# Minibinder variants against the THSD7B TSP type-1 domain

The target is a TSP type-1 domain of mouse thrombospondin type-1 domain-containing protein 7B (THSD7B).

Target sequence: DLFQWEVSDWHRCLLVPGAQGEPRPRAVECVTAQHGLQHRTVRCLQKLNRTMVSNEICEHFAPQPPTEQACLIPCP

Starting minibinder sequence: SLIRTAIRFFRSGLRRWRNDPRLLAEFIRALIDILRDFFRQQHRRHPRRYGRYKNEIDRVVRRIERKLRNPDLPVEELKRLFQELARLLMRIFH

Structure prediction before any mutation:
């Protein structure tokens, strides 16, 4: 109520070489898409004047939104 | 109301961060900034109505700011000062 999480747009999806639990594909064997990760910034703001405060303050009132997620990159 | 919400948040922060004085100080600073900015917005809109309270609000806020700079965070003094600020604002705005 007095504090809120602010998220940016997701940044570009980037390949993650040797993703855990997945075999590394050969470079020429991409079929439909490759697995990647994309990131965004997450910041805790005081709502009235939008001053940034420590993330731990917002975490007291609501879980932090994810800063990364899985995404797909189409084959070239 | 904003003032009652700030009082609840203050009490919650005292419990949550009693062993983390740096984060507690930041939290209290954020709350007094919210309350000061709220008063300044109201005073700007209605200067005749709220002008007589400006000096007392500023004085209490400055006292809190001074105490927040103490590296041995004086929690009991901050509680009394925050309560004084909240009581003043509640009298002004109900």
């Amino acid at each position: 109520d007095l504090f809120q999480w602010e998220v940016s747009d997701w940044h570009r999806c980037l390949l993650v070489p040797g993703a855990q639990g997945e075999p590394r594909p050969r470079a020429v064997e991409c079929v439909t898409a490759q697995h990647g990760l994309q990131h965004r910034t997450v910041r805790c703001l005081q709502k009235l004047n939008r001053t940034m405060v420590s993330n731990e303050i917002c975490e007291h009132f609501a879980p932090q939104p994810p800063t990364e997620q899985a995404c797909l990159i189409p084959c070239p | 109301s904003l003032i009652r919400t700030a009082i609840r948040f203050f009490r919650s922060g005292l419990r949550r961060w009693r062993n983390d004085p740096r984060l507690l100080a930041e939290f209290i600073r954020a709350l007094i900034d919210i309350l000061r900015d709220f008063f300044r917005q109201q005073h700007r809109r209605h200067p005749r109505r709220y002008g007589r309270y400006k000096n007392e609000i500023d004085r209490v806020v400055r006292r809190i700011e001074r105490k927040l700079r103490n590296p041995d965070l004086p929690v009991e003094e901050l509680k009394r000062l925050f309560q004084e600020l909240a009581r003043l604002l509640m009298r002004i705005f109900h």

All structures and all effects on binding described here are computed predictions, not measurements.

1. The predicted effect of D33->Y on binding, judged against the starting design, is a slight reduction. In binder helix 2, D33 only grazes target Q46. The tyrosine candidate cannot be placed with confidence, so contacts do not explain the loss, though a bulky ring may be awkward here. The starting design remains the running best.

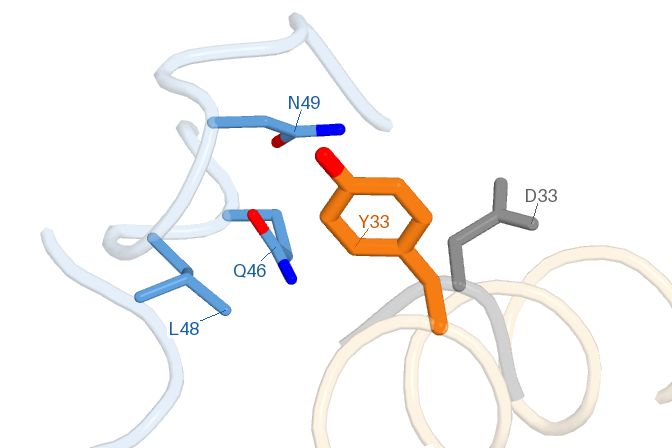
D33->Y with target Q46, L48 and N49, showing the old side chain in gray, the new one in orange and the target residues in blue. The close-ups each come from a single predicted structure, whose polar contacts are dashed; the discussion ignores those that don't recur across predictions.

2. Predicted binding strength for the E26->N variant seems lower than for the running best. Binder E26, in helix 2, hydrogen-bonds to the backbone and side chain of target S54 and rests against S54 and I57. The candidate has no reliable pose, but asparagine is shorter and uncharged, and plausibly cannot reproduce those bonds. E26 stays.

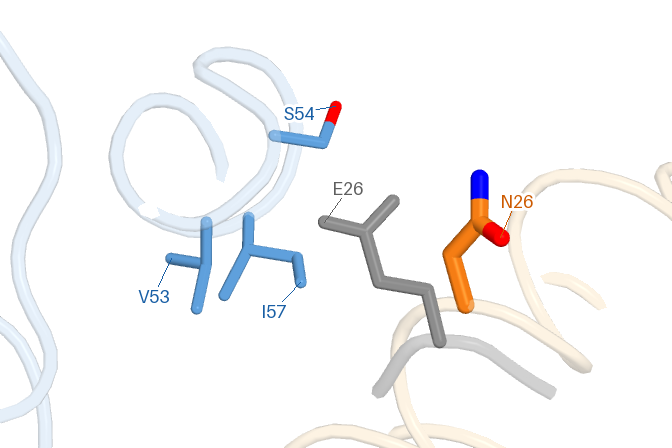
E26->N with target V53, S54 and I57.

3. The F38->L variant is predicted to bind the target worse. Binder F38, in helix 2, makes only marginal contact with target L48, and the placement of the leucine candidate is uncertain. So light a contact does not explain the cost of trading an aromatic ring for a smaller aliphatic group. The change is dropped.

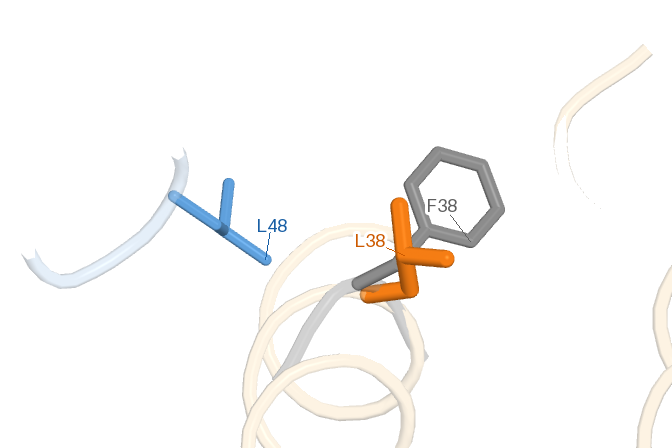
F38->L with target L48.

4. With L23->V applied, binding to the target is expected to be maintained. Binder L23, in helix 2, lies against target E56 and I57, while the shorter valine reaches only E56. Elsewhere, binder R22 gains a salt bridge to target E56 and binder D37 meets target L48, which may offset the lost hydrophobic contact. The running best keeps L23.

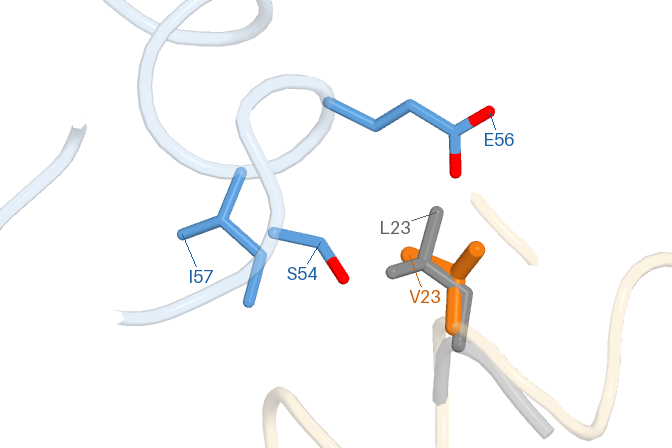
L23->V with target S54, E56 and I57.

5. With I34->T, computed binding comes out stronger than for the running best. Binder I34, in helix 2, sits against target L2 and Q46, whereas threonine hydrogen-bonds to Q46. Binder L2 also gains contact with target L2, and binder A30 with target Q46. A smaller side chain with a hydroxyl probably suits the glutamine amide better and may let its neighbours settle closer. This candidate becomes the running best.

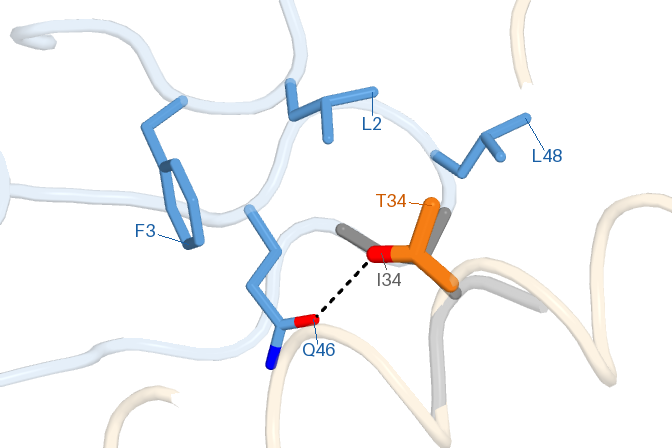
I34->T with target L2, F3, Q46 and L48.

6. D37->T makes the design bind the target better, as modelled. Binder D37, in helix 2, hydrogen-bonds to target N49; threonine gives up that bond and leans on target L48 in the same loop. Its methyl group and lack of charge likely make it a better neighbour for leucine than a carboxylate is. The change is carried forward with T34.

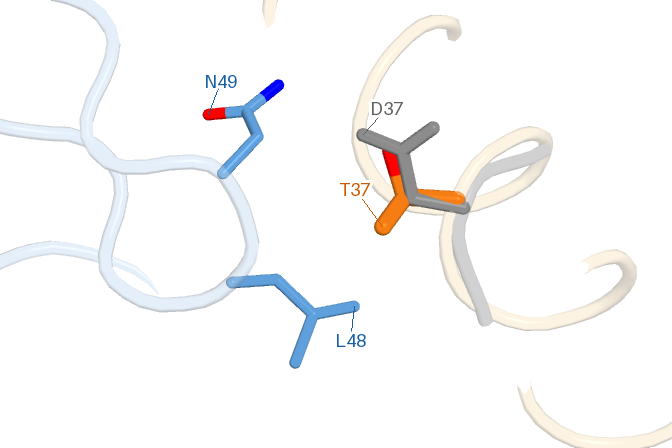
D37->T with target L48 and N49.

7. The predicted effect of D33->Q on binding, judged against the running best, is neutral. Binder D33 now skims target Q46 and N49. The longer glutamine also reaches target T51, just as lightly, and binder T34 picks up contact with target L48. Such glancing contacts apparently add little, and D33 is retained.

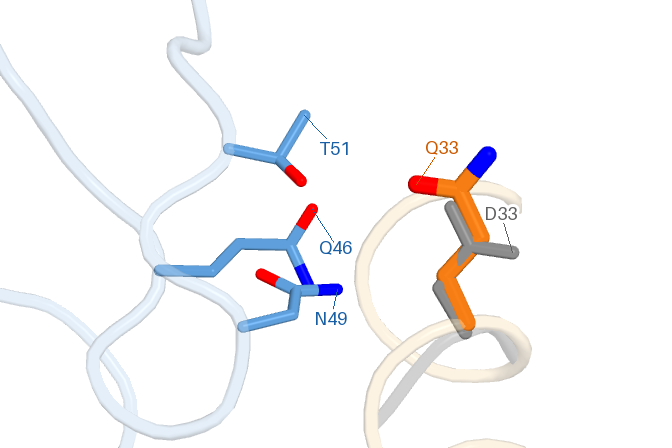
D33->Q with target Q46, N49 and T51.

8. Modelled binding strength for the F9->A variant seems higher than for the running best. Binder F9, in helix 1, presses against the hydrophobic target residues L2, F3 and F61, while alanine only brushes L2 and F61. Losing these contacts does not itself explain a gain. One possibility is that the ring crowds a patch that helix 2 also occupies. A9 joins T34 and T37 in the running best.

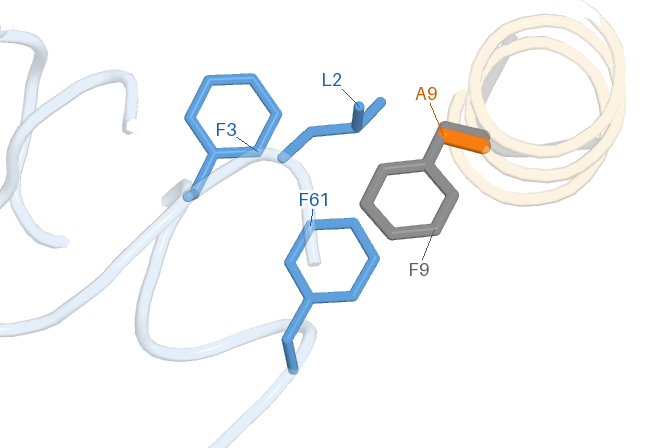
F9->A with target L2, F3 and F61.

9. The L23->M variant is predicted to bind the target about as well. The flexible methionine keeps leucine's contact with target E56 but trades I57 for S54. Binder E26 loses its bond to the side chain of target S54, binder L2 parts from target L2 and L48, and binder D20 comes near the like charge of target E56. These shifts look unfavorable, so the contacts do not readily explain the even result. L23 stays.

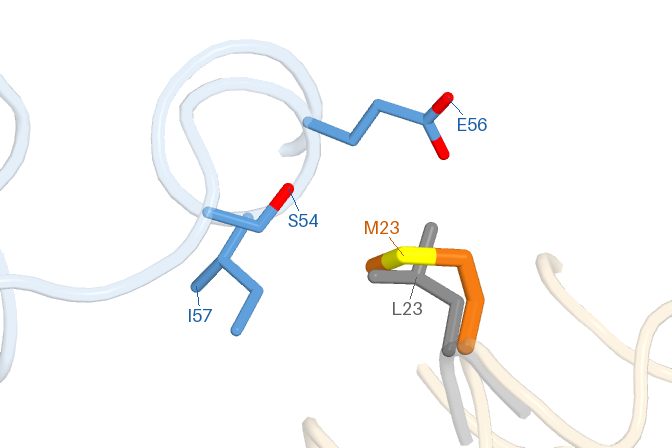
L23->M with target S54, E56 and I57.

10. With A30->T applied, binding to the target is expected to be greatly reduced. Binder A30, in helix 2, tucks its methyl group against target F3 and Q46. No dependable pose emerges for the candidate. The likely reason is lack of room: even a small branched side chain could hold the helix away from the target. The change is dropped.

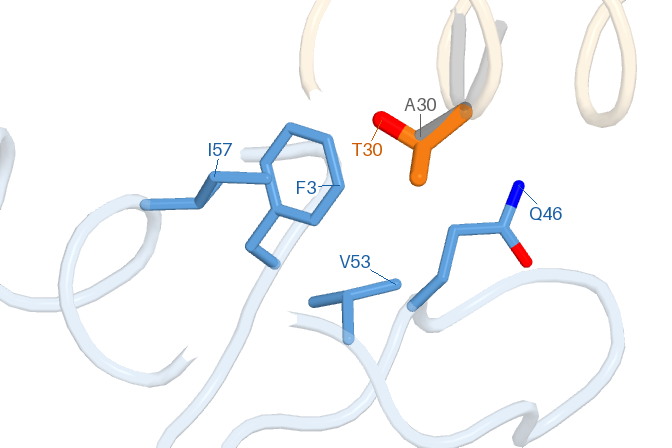
A30->T with target F3, Q46, V53 and I57.

11. With L23->N, computed binding comes out weaker than for the running best. Asparagine still touches target E56 but loses I57. Binder E26 loses its hydrogen bonds to target S54, and binder L2 its contact with target L48. A new salt bridge from binder R16 to target E56 and a hydrogen bond from binder T37 to target N49 apparently do not compensate. Since valine also loses I57, at no evident cost, the polar amide and the disturbed E26 bonds are likelier causes. L23 is kept.

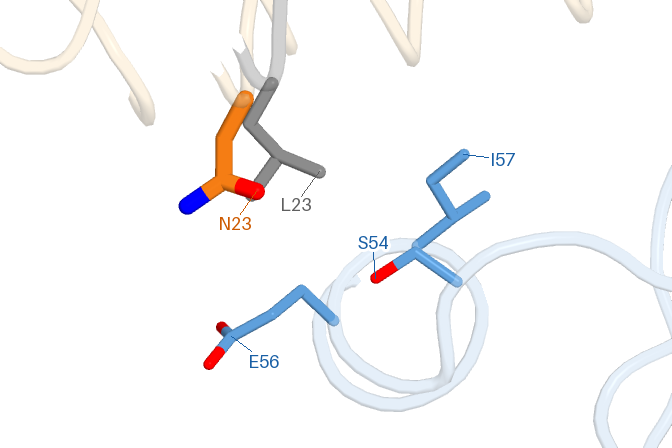
L23->N with target S54, E56 and I57.

12. W17->F makes no real difference to predicted binding. Binder W17, in helix 1, covers target I57 and H60; phenylalanine keeps both and also touches E56. The smaller aromatic ring seems sufficient for this helical stretch of the target, but offers no advantage, and the running best keeps W17.

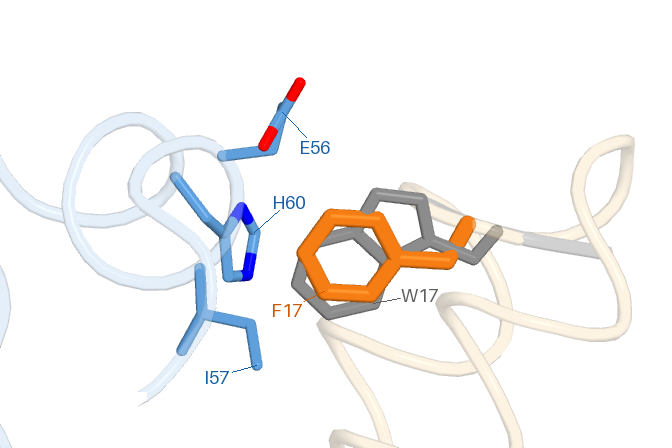
W17->F with target E56, I57 and H60.

13. The computed effect of D33->S on binding, judged against the running best, is neutral. In the current design binder D33 hydrogen-bonds to target N49, and serine does the same, which suggests that the bond needs no negative charge. Binder T34 gains contact with target L48 as binder L2 loses it, and binder L23 leaves target I57. The change is not carried forward.

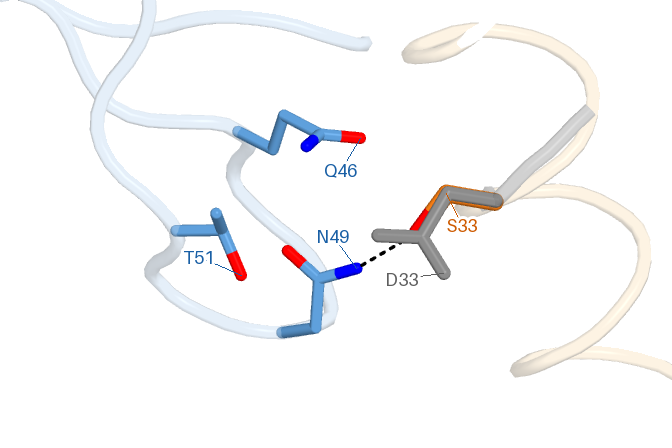
D33->S with target Q46, N49 and T51.

14. Predicted binding strength for the F38->Y variant seems level with the running best. Tyrosine sits more fully against target L48 than binder F38 does, while binder L2 loses its contact with that same residue. The gain and the loss may cancel. F38 stays.

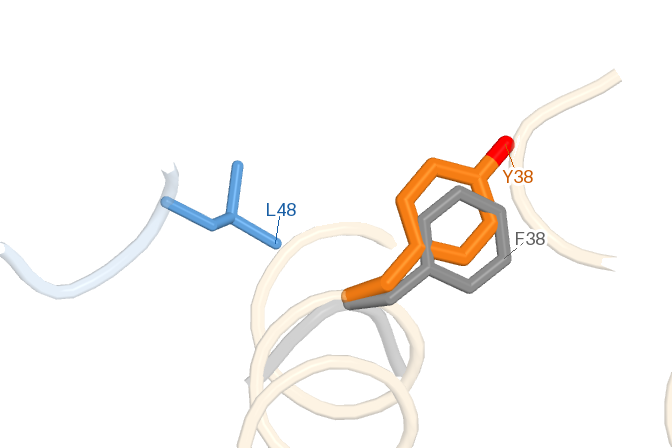
F38->Y with target L48.

15. The L2->F variant is modelled to bind the target about as well. Binder L2, in helix 1, rests on target L2 and L48, and phenylalanine does likewise, although binder L23 loses contact with target I57. Either hydrophobic side chain seems able to cover these leucines. The running best is unchanged.

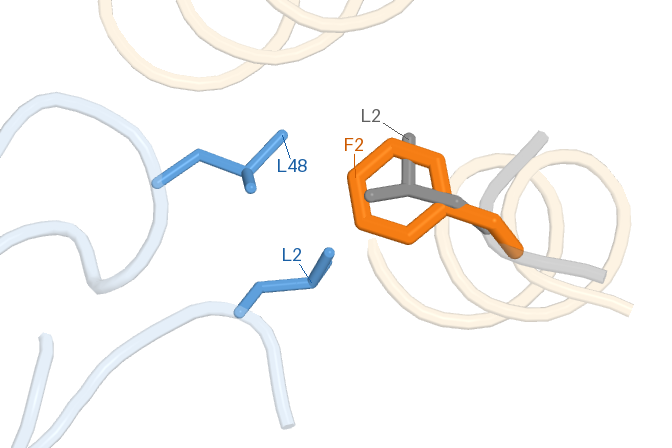
Binder L2->F with target L2 and L48.

16. With F38->W applied, binding to the target is expected to be maintained. Like binder F38, tryptophan scarcely reaches target L48. Binder L2 separates from target L2 and L48, and binder L23 from target I57, without evident cost. With tyrosine and tryptophan tolerated and leucine worse, an aromatic ring may matter here, perhaps for the binder's own packing. F38 is retained.

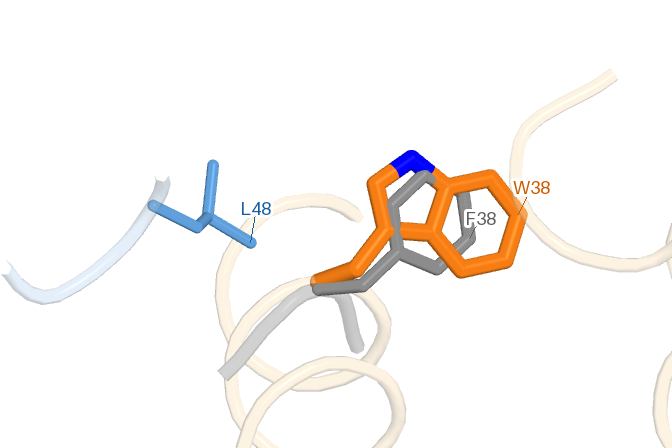
F38->W with target L48.

The best design overall is F9->A/I34->T/D37->T. It is predicted to bind far better than the starting design, and its interface is modelled with moderate confidence.

Final sequence: SLIRTAIRAFRSGLRRWRNDPRLLAEFIRALIDTLRTFFRQQHRRHPRRYGRYKNEIDRVVRRIERKLRNPDLPVEELKRLFQELARLLMRIFH

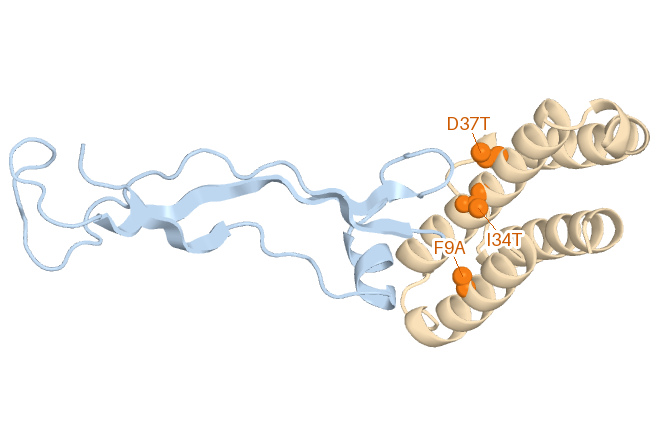
The whole final complex, with the target in pale blue, the binder in pale orange and the side chains that differ from the start as orange spheres.

Against this target, the predictions favor a hydrophobic centre that is not overfilled. Binder F27 covers target F3, I57 and F61, binder L31 meets target F3, and binder T5 meets target L2, while binder S12 and R16 engage target H60. These roles rest on modelled contacts alone. Beside them, small side chains are favored: alanine does better than phenylalanine at binder position 9, and far better than threonine at 30.

Around that centre, the predictions favor glutamate at binder position 26 to hydrogen-bond with target S54, threonine at 34 to hydrogen-bond with target Q46, and threonine at 37 to lie against target L48. Other binder positions accept a class of side chain: hydrophobic at 2 and 23, aromatic at 17 and 38, and polar but not aromatic at 33. The choices to avoid are, above all, added bulk at 30, then a large ring at 9, asparagine at 23 or 26, leucine at 38 and, more mildly, tyrosine at 33.